User: A glutamate on a strand of this target sits between two basic side chains of a nanobody, and I want to learn what makes a design better around it. The target is the Rv0428c-like SH3 domain-containing histone acetyltransferase protein from Actinomycetes.
Target sequence: MYVVRITPADAGARVSIRRRVAGPLPLTDVVGELLSWTDHCLTIRTRDGSIVRVAETDLVAGRRVPPQPVRRSSSEQAAGQTEANPQ
Starting nanobody: QVQLVESGGGLVRPGGSLRLSCAASGSSFTMDIMGWYRQAPGKQRELVARIFLNGRAKYADSVKGRFTISRDNAKNAVYLQMNSLKPEDTAVYYCNALLFTGREYDYWGQGTQVTVSS

Structure prediction before any mutation:
Amino acid sequence: MYVVRITPADAGARVSIRRRVAGPLPLTDVVGELLSWTDHCLTIRTRDGSIVRVAETDLVAGRRVPPQPVRRSSSEQAAGQTEANPQ
Amino acid sequence: QVQLVESGGGLVRPGGSLRLSCAASGSSFTMDIMGWYRQAPGKQRELVARIFLNGRAKYADSVKGRFTISRDNAKNAVYLQMNSLKPEDTAVYYCNALLFTGREYDYWGQGTQVTVSS
């Protein structure tokens, strides 16, 4: 049975969610940092830096997962500002 | 239309304290994530701290235990209390805000200089 065990109060936590995707019946999982849950939409950043947006109506299951240690890398220092551009 | 205005930078001796402030104006929405980045001469801009709408905060390892981020959602404002300042904290500090409402909006301030020097 699929259960949603996360709420908007979990923003900033690492989550694993299962969601419906377009097309014939695949569910997919998304694991990453819950950046926002506002306006009936979840925004999740995955480990590779991609942003995934999930409508609440497509959310089938979800839970917090343990944080993983973050390793510093040159790519994080050099290119890790794609989500945050200077003005 | 959205503007981030930083304040609180300045010159301080090692071991001193400063408090940075930043408010977002021109938005009817509370920002989803607010934070501070810094850039020292010749270095890449790096994250210092960010705070989520629910008050959860995350910090760079180099500032943990010395810096505290907080926010006031009613004012759309974010603050950085910087204690036990070191010369290596010298940088321009930039306020950043992210808003997710159908798409990602990423706002930046113009920066405030923090100099830690004897």
């Amino acid at each position: 049975m699929y259960v949603v065990r996360i709420t908007p109060a979990d923003a900033g936590a690492r989550v694993s969610i299962r969601r419906r995707v377009a097309g014939p019946l695949p569910l997919t999982d998304v694991v990453g940092e819950l950046l926002s849950w506002t306006d009936h939409c979840l925004t999740i950043r995955t480990r590779d830096g991609s942003i995934v947006r999930v409508a609440e109506t497509d959310l089938v299951a979800g839970r917090r997962v343990p944080p993983q240690p973050v390793r510093r890398s040159s790519s994080e220092q050099a290119a890790g500002q794609t989500e945050a551009n200077p003005q | 239309q959205v503007q981030l205005v930083e304040s609180g930078g300045g010159l301080v001796r090692p071991g001193g304290s400063l408090r940075l402030s930043c408010a977002a104006s021109g938005s009817s929405f509370t920002m989803d994530i607010m934070g501070w980045y810094r850039q020292a001469p010749g270095k890449q801009r790096e994250l210092v701290a960010r705070i989520f709408l629910n008050g959860r905060a995350k910090y760079a390892d180099s500032v943990k235990g010395r810096f505290t981020i907080s926010r006031d959602n009613a004012k759309n404002a974010v603050y950085l209390q910087m204690n036990s300042l070191k010369p290596e904290d010298t940088a321009v500090y930039y306020c950043n805000a992210l808003l997710f409402t159908g798409r990602e909006y990423d706002y930046w301030g113009q920066g405030t200089q923090v100099t830690v020097s004897s």
What does the binder do at that site?

Reply: The glutamate is the target's E33, and in the starting model the binder's R50 and K58, both in CDR2, form salt bridges with it. Nearby the target offers small residues (A9, A11, G12), a greasy spot at L35, and polar S36 and D39. Residues are counted straight along each chain, not by an antibody scheme. The structures and the binding outcomes are all computer estimates drawn from predicted interfaces; nothing here has been measured.

User: Trial 1 combines F52L, R56Y and R103E. Does this variant bind the target less well than the incumbent, which for now is the start?

Reply: In the incumbent, F52 in CDR2 packs on the target's A11, G12 and L35. R56, also in CDR2, hydrogen-bonds to the backbone of A11 and packs on G12, while R103 in CDR3 only grazes R53. Yes, less well, by prediction, so the start is kept. The model gives no reliable placement for the new side chains. Leucine lacks phenylalanine's broad ring and may cover the small residues less fully, but three changes came together and none can be singled out.

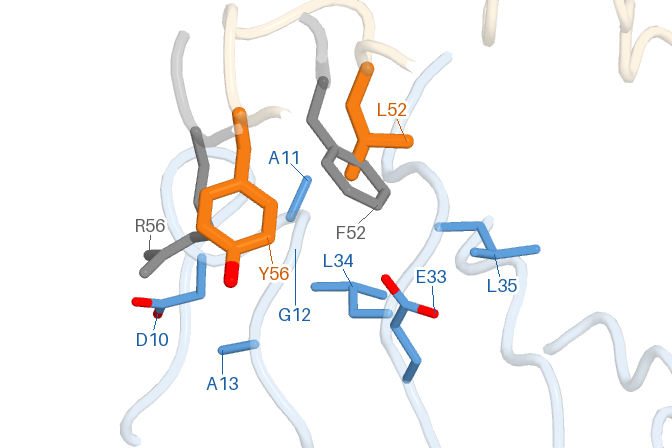
Close-up of F52L and R56Y near the target's A11, G12 and L35, with the old side chains gray, the new ones orange and the target's residues blue. Throughout, dashed lines are the polar contacts of just the one model drawn; the text follows the consensus of the predictions, so the two can differ.

User: Trial 2 combines I33V, F100L and T101P. Would that leave the binder binding any differently from the incumbent?

Reply: I33 in CDR1 packs on the target's L35. F100 in CDR3 packs on L35, S36 and T43, and its neighbor T101 hydrogen-bonds to D39. Yes, more weakly, the prediction says, and the incumbent stands. No trustworthy new contacts can be read. Valine and leucine are both smaller than the residues they replace, so the greasy cover over L35 may shrink, though the shared blame can't be divided.

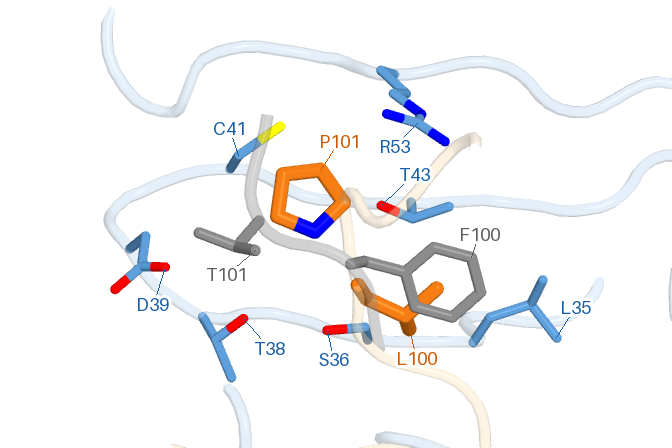
Close-up of F100L and T101P, laid onto the earlier design's pose, near the target's L35, D39 and T43.

User: Trial 3 combines R56Y, N96Y and D106S. For my report, in short: what is the expected effect on binding?

Reply: R56 makes the contacts with A11 and G12 already described. In CDR3, N96 has no steady contact with the target and D106 just brushes E83 and A84. The variant is expected to diminish binding, so nothing is carried forward. Its interface is too uncertain to interpret, and the old contacts don't show which change is responsible.

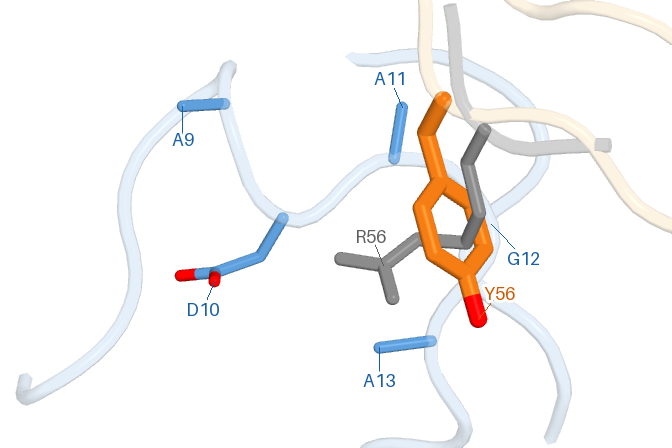
Close-up of R56Y near the target's A11, G12 and A13.

User: Trial 4 makes a single change, D32L. Suppose it were introduced into the binder: what would happen to its binding?

Reply: D32 sits in CDR1, where it hydrogen-bonds to the target's S36 and packs on it. Binding would probably weaken, according to the model, and D32 stays. The leucine's own contacts are not resolved with any confidence. A likely reason is polarity: leucine's side chain can't hydrogen-bond, so it suits a serine poorly.

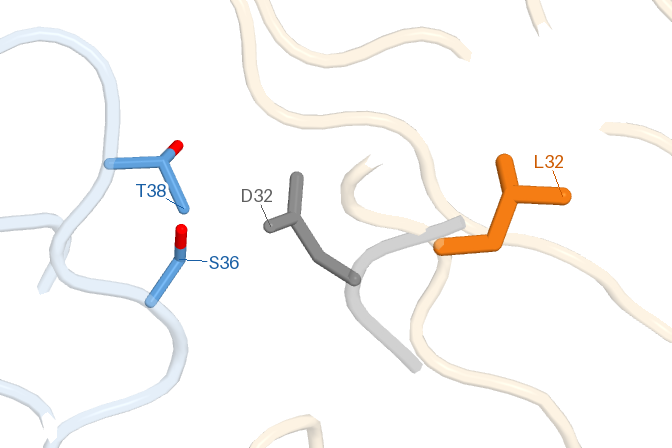
Close-up of D32L, laid onto the earlier design's pose, near the target's S36 and T38.

User: Trial 5 combines N54L, K58G and G102S. Is this a gain-of-affinity variant?

Reply: N54 in CDR2 hydrogen-bonds to the backbone of the target's A9 and A11. K58 does the same to G12, packs on it, and pairs with E33. G102 in CDR3 barely meets R53. No, predicted affinity is reduced, and the start remains the incumbent. The new contacts are unclear. Leucine can't replace the asparagine's hydrogen bonds, and glycine has no side chain to carry the lysine's charge; either loss could contribute.

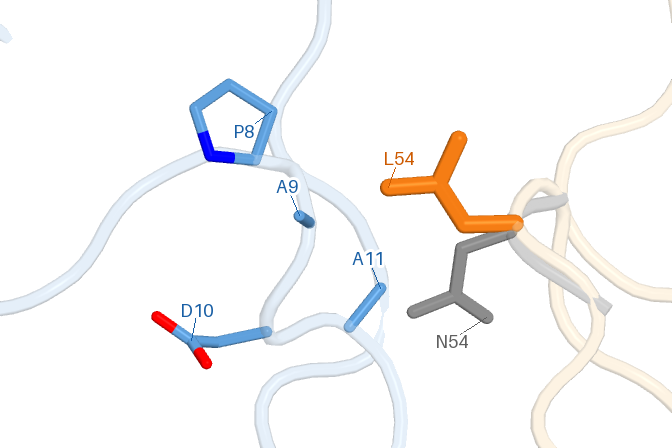
Close-up of N54L, laid onto the earlier design's pose, near the target's A9 and A11.

User: Trial 6 combines F52M, R56Q and N96S. Would you expect it to help this binder engage the target?

Reply: F52 and R56 cover the A11 and G12 stretch, with F52 also on L35, and N96 has no steady contact. No, the prediction is that it hinders engagement, so all three changes are dropped. Again the model offers no dependable new contacts. Methionine is not aromatic and glutamine carries no charge, so either swap might loosen CDR2's hold, but the trial doesn't separate them.

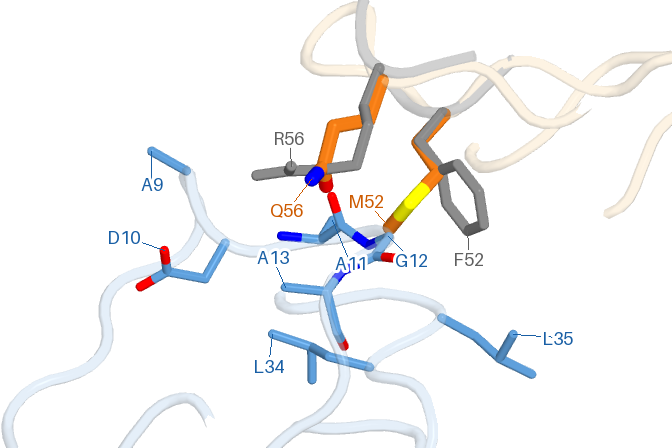
Close-up of F52M and R56Q, laid onto the earlier design's pose, near the target's A11, G12 and L35.

User: Trial 7 makes a single change, N54S. Does this variant bind the target less well than the incumbent?

Reply: N54 hydrogen-bonds to the backbone of A9 and A11. No, it is predicted to bind far better, and N54S becomes part of the new incumbent. The pose shifts: S54 packs on A9 and A11 and keeps a hydrogen bond to the backbone of A11, while R56 now also packs on A13. Serine is smaller than asparagine but still polar, which probably lets CDR2 sit well against these small alanines.

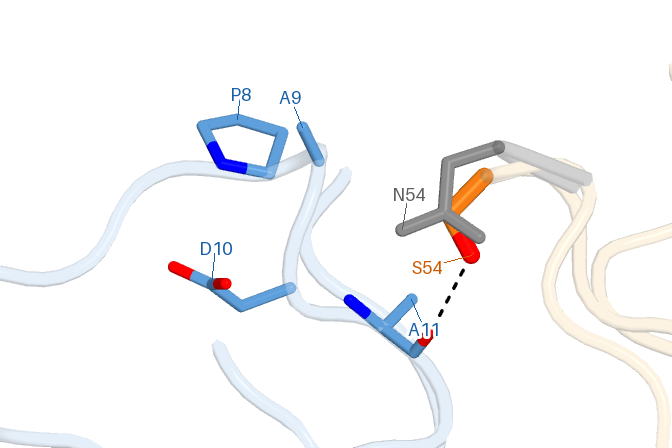
Close-up of N54S near the target's A9, D10 and A11.

User: Trial 8 combines D32G, G55S and R56S. Would that leave the binder binding any differently from the new incumbent?

Reply: D32 still bonds to and packs on S36. G55 in CDR2 touches N85 only lightly. R56 packs on G12 and A13, with the like charge of the target's R64 close by. Yes, much more weakly, by prediction, and the incumbent holds. The new arrangement can't be read. Glycine and serine are much smaller than the aspartate and arginine they replace, so contact is probably lost, though not traceably to one position.

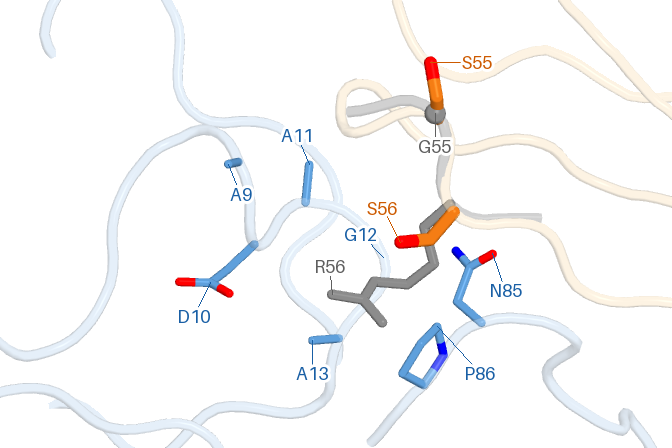
Close-up of R56S and G55S, laid onto the earlier design's pose, near the target's G12, A13 and N85.

User: Trial 9 combines D32Q, S54G and K58R. In short, what is the expected effect on binding?

Reply: D32 works on S36, S54 on A9 and A11, and K58 on the backbone of G12, on E33 and on E83. The variant is expected to diminish binding greatly, so none of it is kept. Its contacts are not confidently modelled. K58R preserves the positive charge, so charge loss can't be the explanation there; S54G removes a side chain that was in contact, which may matter more.

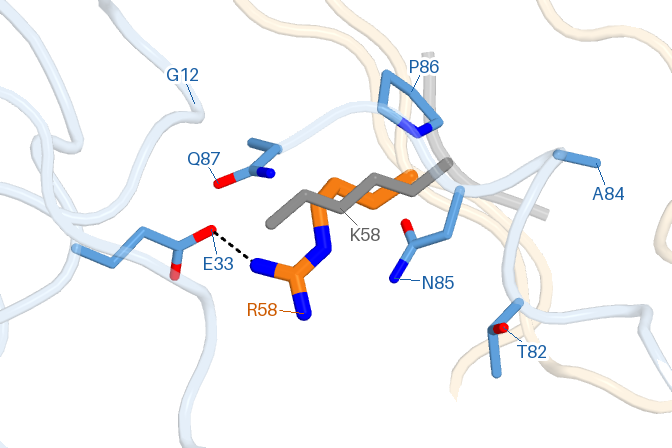
Close-up of K58R near the target's G12 and E33.

User: Trial 10 makes a single change, L53I. Suppose it were introduced: what would happen to binding?

Reply: L53 in CDR2 has only a light touch on the target's T38. Binding would probably weaken, the model suggests, and L53 is retained. The pose shifts, and I53 lightly touches A11 instead. Such faint contacts don't explain the drop. Leucine and isoleucine are equally greasy and differ only in shape, so the shift in pose may be the cause.

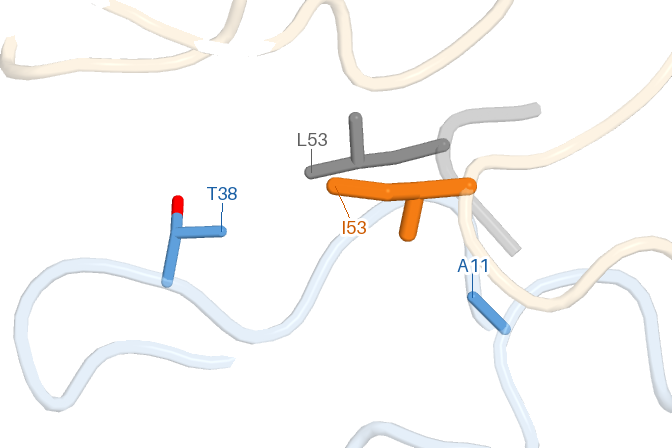
Close-up of L53I near the target's A11 and T38.

User: Trial 11 combines I33Q, R56H and E104Y. Is this a gain-of-affinity variant?

Reply: I33 packs on L35, and R56 packs on G12 and A13 near R64. E104 in CDR3 makes slight contact with I51 and R53. No, affinity is predicted to fall a long way, and the incumbent is unchanged. Where the new side chains settle is unclear. Polar glutamine is a poor match for greasy L35, a plausible contributor among three.

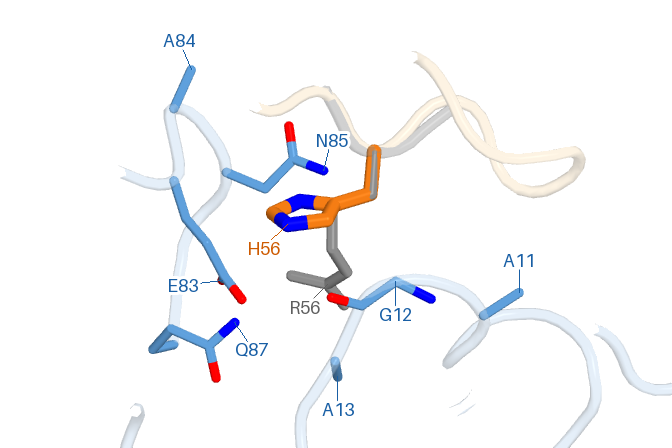
Close-up of R56H, laid onto the earlier design's pose, near the target's A11, G12 and A13.

User: Trial 12 combines D32E, R50Y and L53F. Would you expect it to help this binder engage the target?

Reply: D32 contacts S36, R50 pairs with E33, and L53 grazes T38. No, it should hinder engagement severely, by prediction, so the changes are not carried forward. The new interface can't be resolved. Tyrosine lacks the positive charge that E33 faces in the incumbent, which may be costly, but this trial doesn't isolate it.

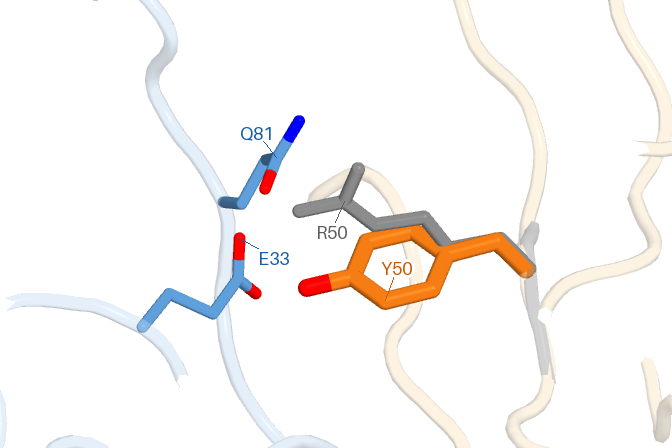
Close-up of R50Y, laid onto the earlier design's pose, near the target's E33 and Q81.

User: Trial 13 makes a single change, R50Q. Does this variant bind the target less well than the incumbent?

Reply: R50 forms the salt bridge with E33. Yes, far less well, the prediction says, and R50 stays. The glutamine's contacts are not reliably placed. Here the change stands alone: glutamine is polar but uncharged, so the likely reason is the lost salt bridge.

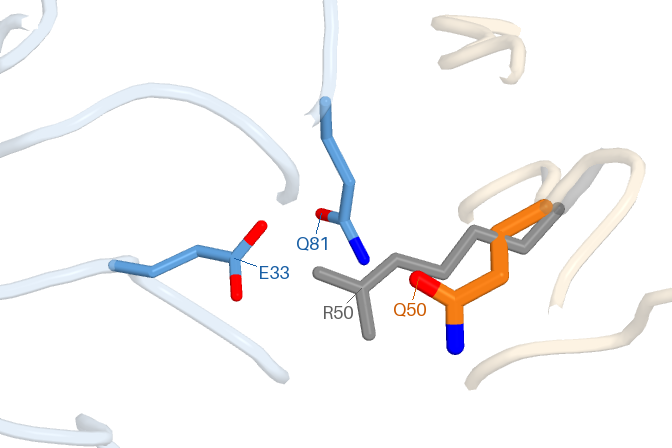
Close-up of R50Q, laid onto the earlier design's pose, near the target's E33 and Q81.

User: Trial 14 makes a single change, T101Q. Would it leave the binder binding any differently from the incumbent?

Reply: In the current pose, T101 only skims the target's D39. No, essentially no differently, by prediction, so the incumbent is left as it was. The pose shifts and Q101 lightly touches T38 as well as D39. One faint contact has replaced another, which fits the flat result.

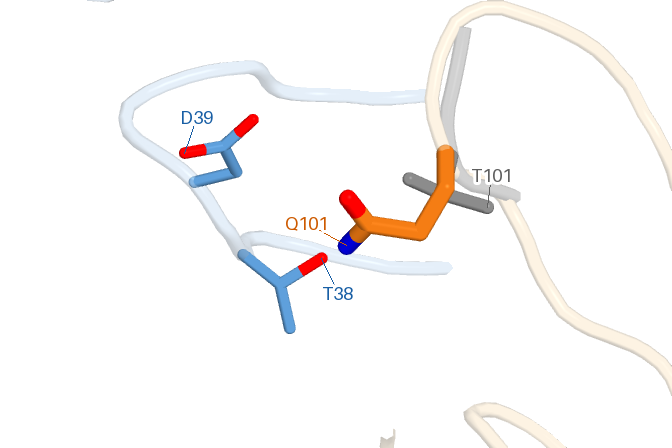
Close-up of T101Q near the target's T38 and D39.

User: Trial 15 makes a single change, F29S. In short, what is the expected effect on binding?

Reply: F29 in CDR1 has a marginal contact with D39. The change is expected to have no real effect, and it is not adopted. S29 has no steady contact and the pose moves somewhat. F29 probably had little to lose at this interface, despite its size.

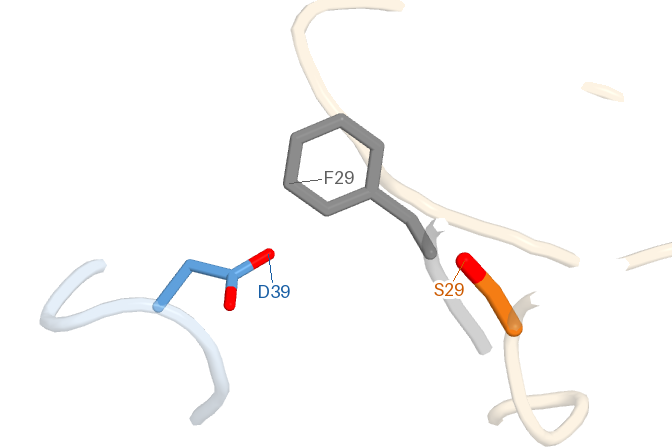
Close-up of F29S near the target's D39.

User: Trial 16 combines T101Q, G102P and D106S. Suppose they were introduced together: what would happen to binding?

Reply: T101 barely reaches D39, and G102 and D106 have no steady contact. Binding would likely improve, the model says, and all three changes join the incumbent. The pose shifts: Q101 now packs on D39 and C41, and the backbone of F100 hydrogen-bonds to R53. In exchange, D32 loses its hydrogen bond to S36 and F100 its packing there. T101Q alone made no difference, so the gain depends on G102P, D106S or the combination. Proline is more rigid than glycine and may steady the loop, but that is untested.

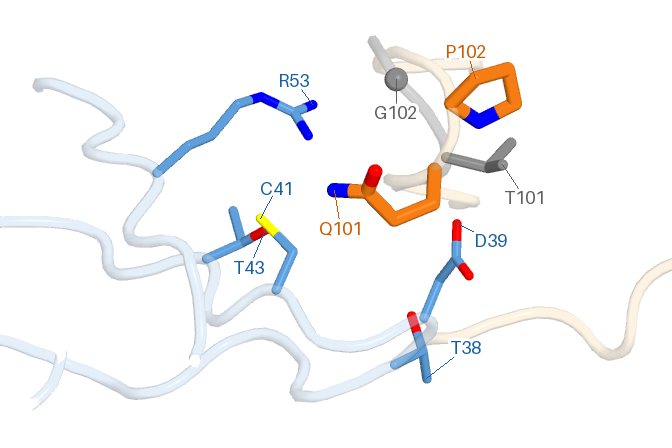
Close-up of T101Q and G102P near the target's D39, C41 and R53.

User: Trial 17 combines S28G, F100L and Q101P. Is this a gain-of-affinity variant?

Reply: S28 in CDR1 has no steady contact. F100 packs on L35 and T43 with its backbone bonded to R53, and Q101 packs on D39 and C41. No, affinity is predicted to drop sharply, and the incumbent stays. L100 still packs on L35 and T43, but the backbone bond to R53 is gone, P101 packs on R53 instead, and R50 loses its salt bridge with E33. That last loss is a likely reason, given R50Q, though which change causes it is unknown.

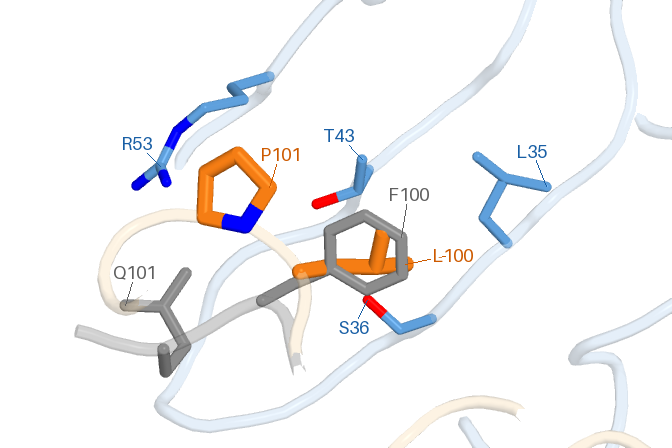
Close-up of F100L and Q101P, with the old binder laid onto the new pose, near the target's L35, T43 and R53.

User: Which design comes out on top overall?

Reply: The one from trial 16, which carries N54S, T101Q, G102P and D106S. It is predicted to bind far better than the start, with moderate confidence in its modelled interface.
Final design: QVQLVESGGGLVRPGGSLRLSCAASGSSFTMDIMGWYRQAPGKQRELVARIFLSGRAKYADSVKGRFTISRDNAKNAVYLQMNSLKPEDTAVYYCNALLFQPREYSYWGQGTQVTVSS

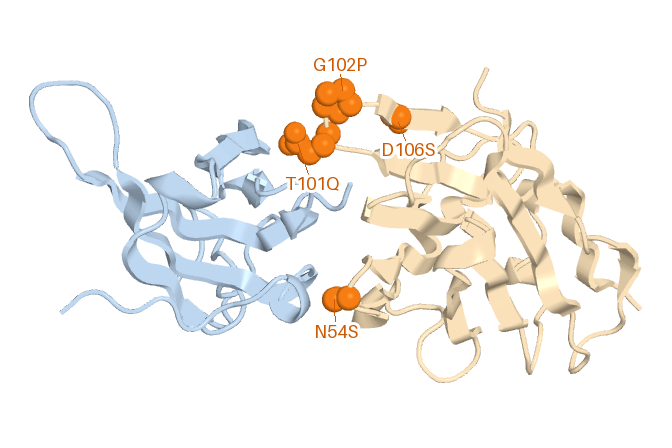
The whole final complex, target pale blue and binder pale orange, with the side chains that differ from the start as orange spheres.

User: So what does this target want from a binder?

Reply: The predictions favor a positive charge facing E33 above all. R50 is the clearest case, since R50Q alone costs a great deal. K58 also pairs with E33, and both K58G and K58R appear only in weaker combinations, so lysine is the safer choice there.

Against A9 and A11, position 54 favors a small polar side chain. Serine clearly beats asparagine, while leucine and glycine appear only in losing groups. Next to it, keeping R56 over G12 and A13 is favored: tyrosine, glutamine, serine and histidine all came in weaker variants, though never alone.

Around L35, the predictions favor greasy side chains: I33, and the aromatic F52 and F100. Their replacements all fell in losing groups, so the evidence is suggestive only. L53 is best left alone, even though its contacts don't say why.

Near S36, D32 is favored over leucine, yet its hydrogen bond can't be essential, because the best design lacks it. Position 101 accepts threonine or glutamine, but proline there appears in two weaker combinations. G102P and D106S are worth keeping alongside Q101 as a set, since their separate effects are unknown.

What to avoid, then, is removing the charge at R50, placing a greasy residue at 32, and trimming the side chains that cover A11, G12 and L35.